The site on this bacterial MarR family protein posed a problem of matching both shape and polarity. Its helices presented a largely hydrophobic surface of leucine, isoleucine and aromatic side chains, while an adjoining loop carried arginine, histidine and glutamate. A binder had to cover the first without burying the polar groups of the second unpaired. Every structure and every verdict on binding here came from prediction rather than measurement.

The target sequence was: MSKVTSQAQPASKAGTAGTAEPTNRWTFLTNHAHVLILLHGNPDMVLREVALQVGITERGVQRIVLDLEEGGFIRREKVGRKNHYHVLTEQRLRHPIEAHRSIGDLFKLITG

The starting design, a helical minibinder of 93 residues, was: SSNSEDEEEDRRLIMEAAIIAAELFFFDPEEEAEESGGPTAAYIRFLRAEIRNVDALIDRARRKPNPNPRVIRNLRGFKRFLEDSLARAIAQS

Computed backbone of the complex, before any changes:
Amino acid sequence: MSKVTSQAQPASKAGTAGTAEPTNRWTFLTNHAHVLILLHGNPDMVLREVALQVGITERGVQRIVLDLEEGGFIRREKVGRKNHYHVLTEQRLRHPIEAHRSIGDLFKLITG
Amino acid sequence: SSNSEDEEEDRRLIMEAAIIAAELFFFDPEEEAEESGGPTAAYIRFLRAEIRNVDALIDRARRKPNPNPRVIRNLRGFKRFLEDSLARAIAQS
């Protein structure tokens, strides 16, 4: 997660450093979020297919999966010859007021 | 066909909403605190932007040739989730 928070570096960029556009920070994380959502809906999707749907290279998806694993958003399990991805839906919002709300609850609300 | 394009737009709307939701969990109020006057102020600013983005999705969903009521209902539920969060954050500030 620390890698996805590089925008907190006001000397180089930060989400408000350059143009004060909120979308700059979201643009850097959009592919990460897209991969997470695809794996949540399709736990055994091969990464080649994920790459096609996100519109990036398979090598780019592999890097994102490593970032998501390091951040605690997914865990990988080998099932036969395939990887099976477990999205860790217990991840909570970081602001203390909202710490009891999980990413899984929100995904269910949106896709329900 | 236009029916196929409607179904693809529904899937895109839900995917974009899920992306907004995931980015909410990537957001770290402490990382943004210096620019916003504290972590709660940073969270309030972020939530307002998220709500604007969800409103845009709701507008797109309503303007489709064949609006899907389930998609609209789910997007409005997500907006309400964000509005409740915003109200709590404002009350604590």

The binder's first helix lay against the hydrophobic surface, and its other three helices added contacts, several of them to the loop. A script chose the substitutions, making each mutant from the best design so far.

The first mutant combined Ala22→Gly and Leu24→Glu in helix 1, where Ala22 had rested against target Ala33 and Phe107, and Leu24 against target Leu93. Predicted binding showed a large regression from the starting design. No reliable binding arrangement emerged. Glycine may have loosened the helix, and glutamate may have brought charge into nonpolar surroundings, but their effects could not be separated.

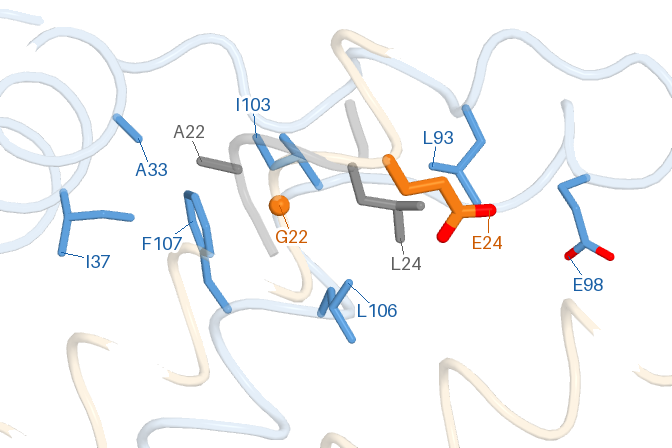
Ala22→Gly and Leu24→Glu are laid onto the earlier pose near target Ala33, Leu93 and Phe107, with old side chains gray, new ones orange and target residues blue. Dashes in these pictures mark polar contacts in a single prediction; the text counts only contacts that most of the models share.

Ala17→Ile enlarged a helix 1 residue that touched target Ile110. The mutant's predicted affinity was lower than that of the starting design. Isoleucine still met Ile110, but the binder shifted, and its Asn74 and Phe78 lost their packing against that residue. The extra bulk probably displaced helix 4, outweighing new contacts along helix 1.

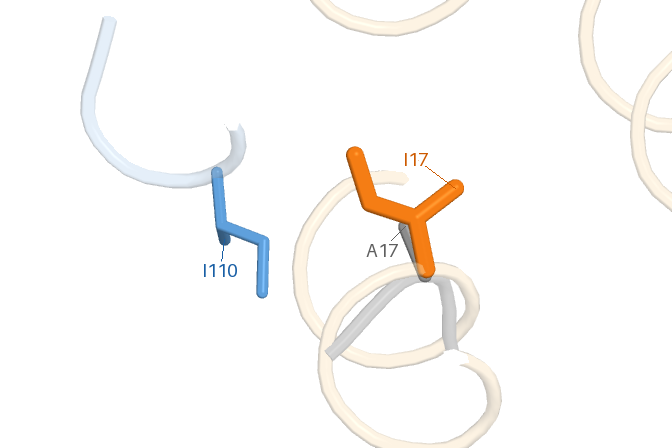
Ala17→Ile is shown beside target Ile110.

Phe26→Ile was paired with Glu50→Gln. Phe26, at the end of helix 1, had sat among target Leu29, His32, Ala33, Leu68 and Phe73, whereas Glu50 in helix 3 had no steady partner. Carrying both, the binder was predicted to attach far more firmly, and it became the best design so far. Ile26 kept the same neighbours, while binder Ala22 gained target Ile37 and binder Glu23 gained target Leu29 and Ala33. The smaller side chain may have let the helix settle more closely, although neither substitution was tested alone.

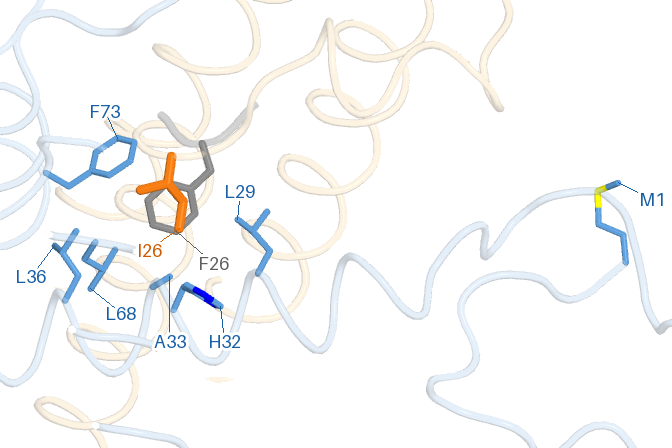
Phe26→Ile is shown among target Leu29, His32, Ala33, Leu68 and Phe73.

Ala22→His replaced a methyl group that now lay against target Ala33 and Ile37. Under this substitution, computed affinity went down sharply, and the binder could not be placed with confidence. The imidazole ring was probably too large for the space between the helices.

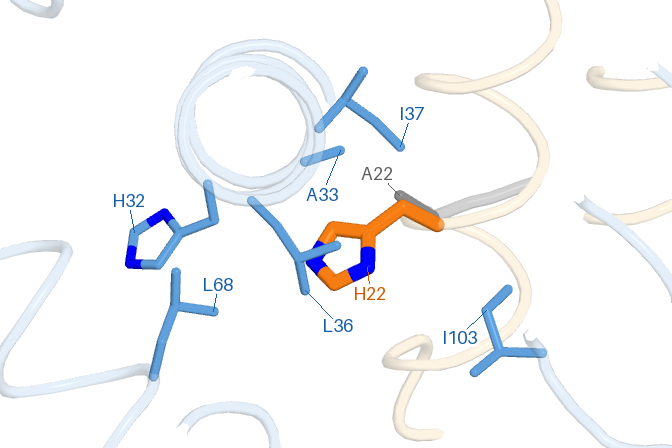
Ala22→His is laid onto the earlier pose near target Ala33, Leu36 and Ile37.

Pro29→Lys in helix 2 and Gln92→Lys in helix 4 altered residues that touched the target loop at His95 and Ile97, respectively. In the prediction, the pair was a severe regression from the best design so far. Neither lysine found a stable partner, the binder moved, and its Met15 and Glu23 lost packing contacts. Removing the proline or adding positive charge near an arginine-bearing loop could have been responsible.

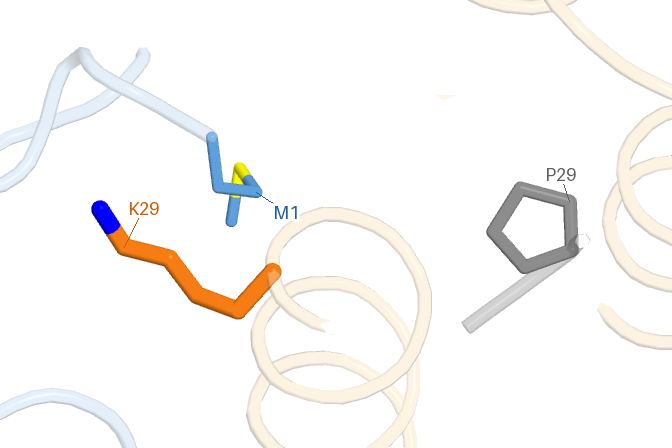
Pro29→Lys is shown with target Met1, the old binder being laid onto the new pose.

Pro29→Leu changed only the proline that lay against target His95. Modelled affinity was far lower than for the best design so far, and no convincing complex formed. Since both replacements accompanied large losses, the compact proline ring, or its restraint on the backbone at the start of helix 2, seemed to matter.

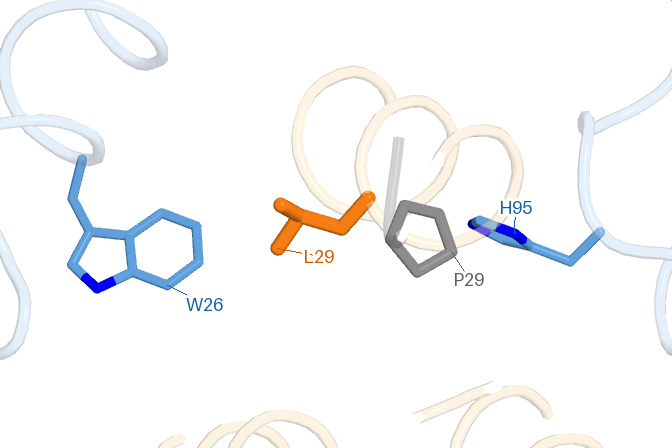
Pro29→Leu is laid onto the earlier pose beside target Trp26 and His95.

Arg45→Asn removed a charge from a helix 3 position without a persistent target contact. This mutant was expected to attach about as firmly as its parent and was not retained. Asn45 also lacked a partner, consistent with a peripheral position. A new hydrogen bond from the backbone of binder Ile26 to target Arg94 brought no evident benefit.

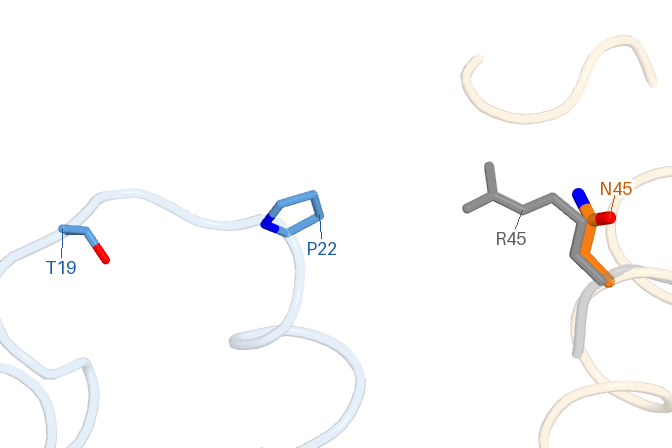
Arg45→Asn is shown with target Thr19 and Pro22.

Ala21→Gln came with Gly77→Asp. Ala21 in helix 1 had nestled against target Leu106 and Phe107, and Gly77 in helix 4 had grazed target Leu109. With these substitutions, predicted affinity fell steeply. There was no dependable pose to inspect, but both placed larger, polar groups against a hydrophobic helix, where crowding and loss of hydration would probably be costly.

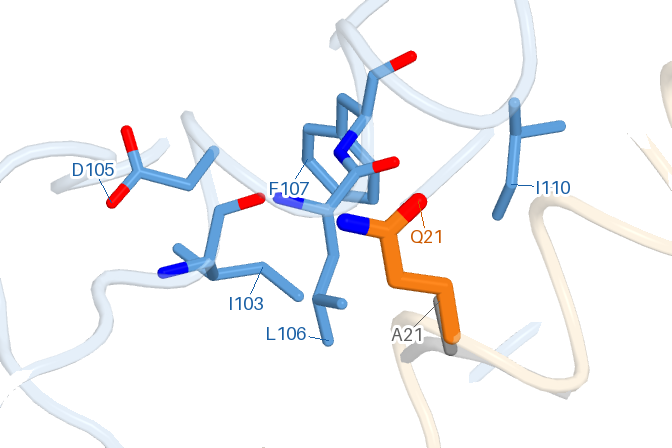
Ala21→Gln is laid onto the earlier pose near target Leu106, Phe107 and Ile110.

Asp28→Lys and Phe81→Tyr were made together. Asp28, in the loop after helix 1, had formed a salt bridge with target Arg94, and Phe81 in helix 4 had contacted target Leu93, Arg101 and Leu106. Computed binding was essentially unchanged from the best design so far, and neither substitution was kept. Lys28 put like charge beside Arg94, while Tyr81 hydrogen-bonded to target Glu98 and reached Leu109 but lost Leu93. A gain may have offset a loss, or both effects may have been small.

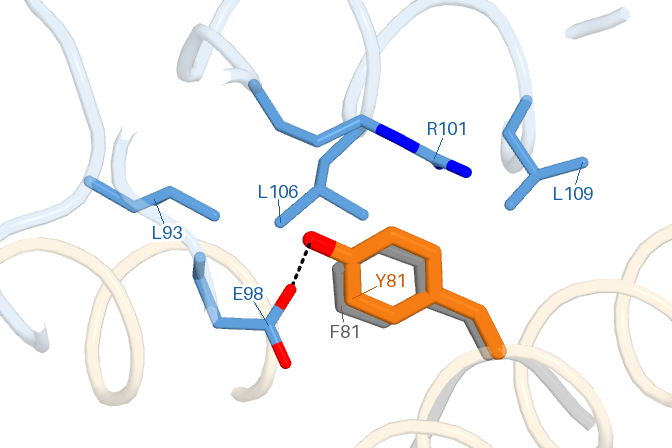
Phe81→Tyr is shown among target Leu93, Glu98, Arg101, Leu106 and Leu109.

Phe81→Tyr was then combined with Ile14→Ser, changing both the ring beside target Leu93, Arg101 and Leu106 and a helix 1 residue touching target Ile110. Predicted affinity was much lower than for the best design so far. The binder shifted, Ser14 made no steady contact, Tyr81 met only target Leu109, and binder Glu23 lost its hydrogen bond to target Thr30. Because tyrosine had been tolerated in the previous pairing, loss of the hydrophobic isoleucine was the likelier cause, though it was not isolated.

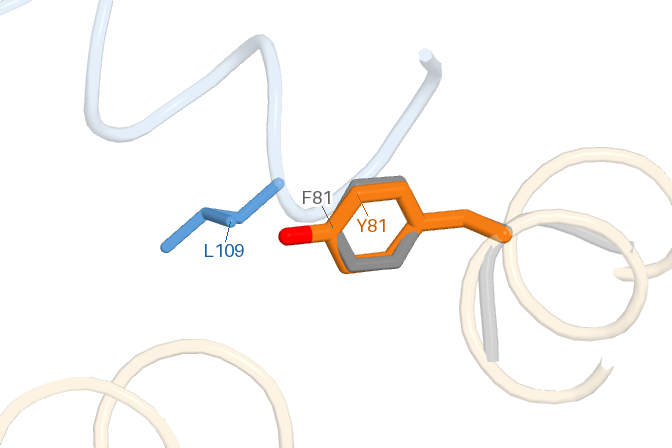
Phe81→Tyr is shown beside target Leu109, with the old binder laid onto the new pose.

Glu23→Trp replaced the helix 1 residue that lay along target Leu29, Thr30 and Ala33 and hydrogen-bonded to Thr30. Carrying tryptophan, the binder was predicted to hold on far less firmly. The indole touched target Trp26 and Leu29 but gave up Thr30 and Ala33. Aromatic surface apparently could not replace the fit and hydrogen bonding of the slimmer glutamate.

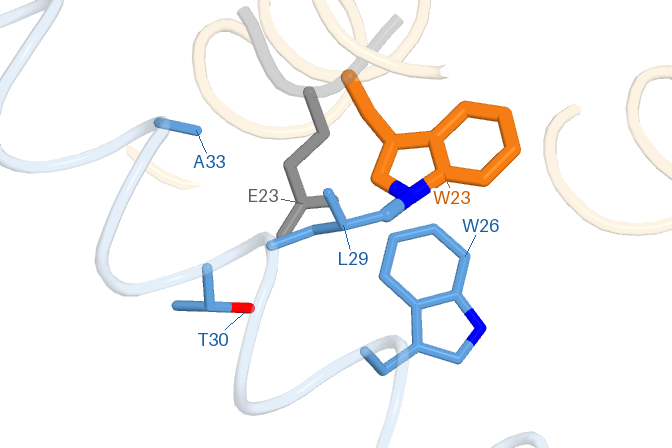
Glu23→Trp is shown with target Trp26, Leu29, Thr30 and Ala33.

Ala49→Arg lengthened a helix 3 residue that had made no lasting contact with the target. Under this substitution, predicted affinity went up, and the mutant became the best design so far. Arg49 reached target Trp26. Its aliphatic stem and flat, cationic tip both suit an indole ring, which offered a plausible explanation for the gain.

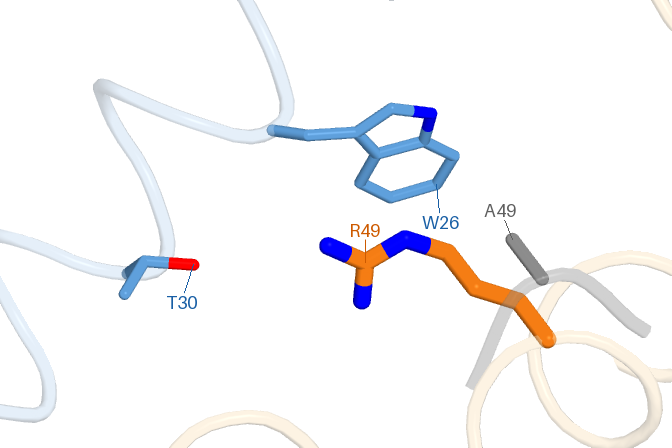
Ala49→Arg is shown beside target Trp26 and Thr30.

Leu24→Phe altered a helix 1 side chain that by now only brushed target Leu93. The modelled result was a regression from the best design so far. Phenylalanine engaged target Leu93, Glu98 and Leu106, but binder Phe27 lost its contact with target Trp26. The added local packing may therefore have come at the expense of the fit elsewhere.

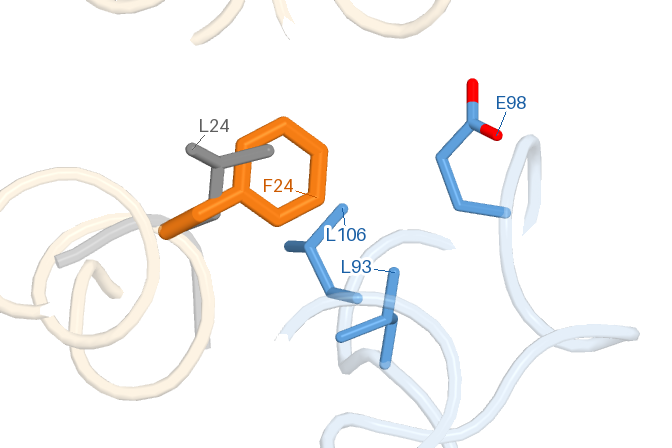
Leu24→Phe is shown among target Leu93, Glu98 and Leu106.

Ile14→Phe and Glu23→Tyr both lay in helix 1. Ile14 had lightly touched target Ile110 and Thr111, while Glu23 had contacted target Leu29 and Ala33 and hydrogen-bonded to Thr30. Computed affinity was far lower than for the parent. Phe14 met Ile110, and Tyr23 reached target Trp26 and kept a hydrogen bond to Thr30, yet binder Ile19, Ile26 and Phe27 lost target Ile37, Leu68 and Trp26, respectively. As with tryptophan, bulk at position 23 may have disturbed nearby packing, although Phe14 could also have contributed.

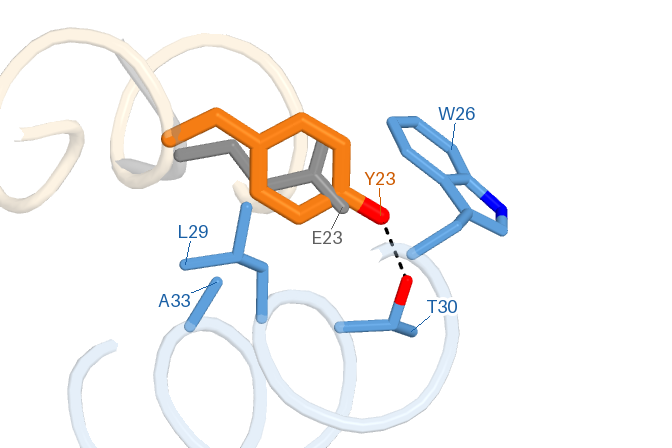
Glu23→Tyr is shown with target Trp26, Leu29, Thr30 and Ala33.

Ala21→Thr and Ala89→Val introduced branched side chains into helices 1 and 4. Ala21 had contacted target Leu106 and Phe107, and Ala89 had just reached target Ile97. With both, the binder was expected to attach much less firmly, and its position on the target was left uncertain. Together with the glutamine mutant, this suggested little spare room at position 21, although each had included a second substitution.

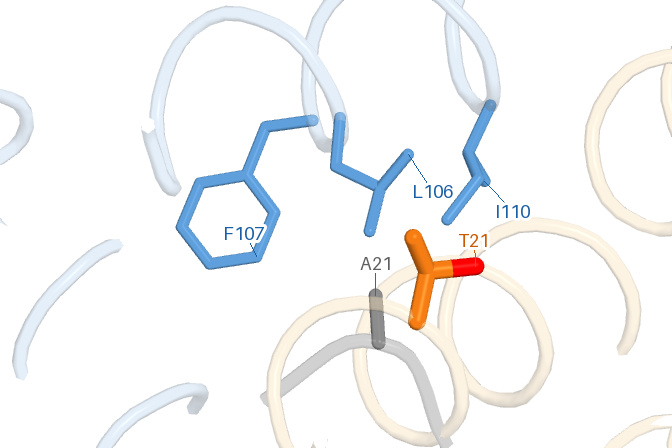
Ala21→Thr is laid onto the earlier pose near target Leu106, Phe107 and Ile110.

Arg49→Asp reversed the charge of the helix 3 residue lying against target Trp26. Under this substitution, predicted affinity went down. Aspartate scarcely reached the ring. Like alanine, it lacked both the length and the positive charge of arginine, and either property could have explained the difference.

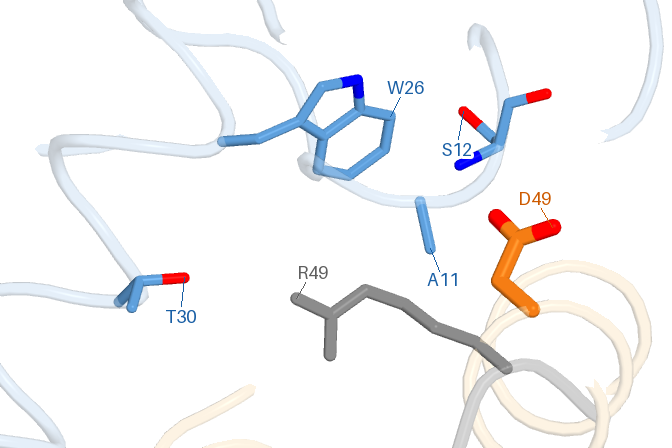
Arg49→Asp is shown with target Trp26 and Thr30.

The best design overall carried Phe26→Ile, Glu50→Gln and Ala49→Arg. Its interface was modelled with confidence, and its predicted binding was far better than that of the starting design.

Its sequence was: SSNSEDEEEDRRLIMEAAIIAAELFIFDPEEEAEESGGPTAAYIRFLRRQIRNVDALIDRARRKPNPNPRVIRNLRGFKRFLEDSLARAIAQS

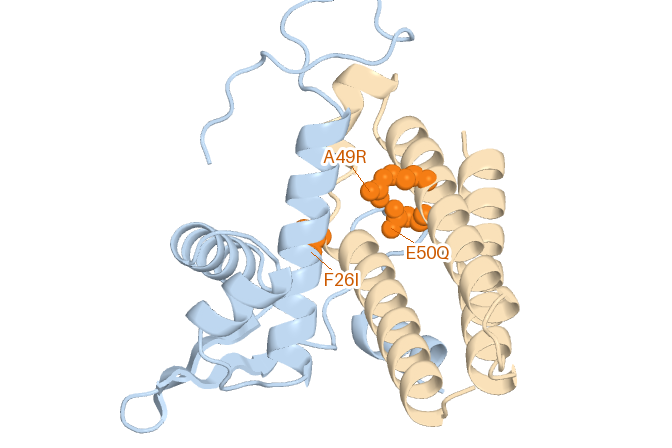
The whole final complex is shown with the target pale blue, the binder pale orange and the side chains that differ from the start as orange spheres.

Taken together, the predictions favoured a binder whose first helix fitted closely against the target's hydrophobic surface. That meant alanine at binder positions 17, 21 and 22, with larger nonpolar residues alongside: Met15 and Ile19 against target Ile37, Phe25 against target Phe73 and Leu93, and Ile26 among target Leu29, Leu68 and Phe73. The preference for isoleucine at 26 was seen only together with Gln50. Glutamate suited position 23, where it hydrogen-bonded to target Thr30, and proline suited position 29, beside target His95.

Around this core, the favoured design covered target Trp26 with binder Phe27, Phe46 and a long, cationic Arg49, and covered target Leu106 with binder Phe78 and Phe81. Binder Asp28, Glu32 and Arg88 formed salt bridges with target Arg94, Arg25 and Glu98, respectively, although none was shown to be essential. The predictions argued against enlarging the close-packed alanines, replacing Pro29, or putting aromatic rings at positions 23 and 24 and, less directly, against exchanging nonpolar contact residues for polar ones. Added contacts were favoured where they left the existing packing intact.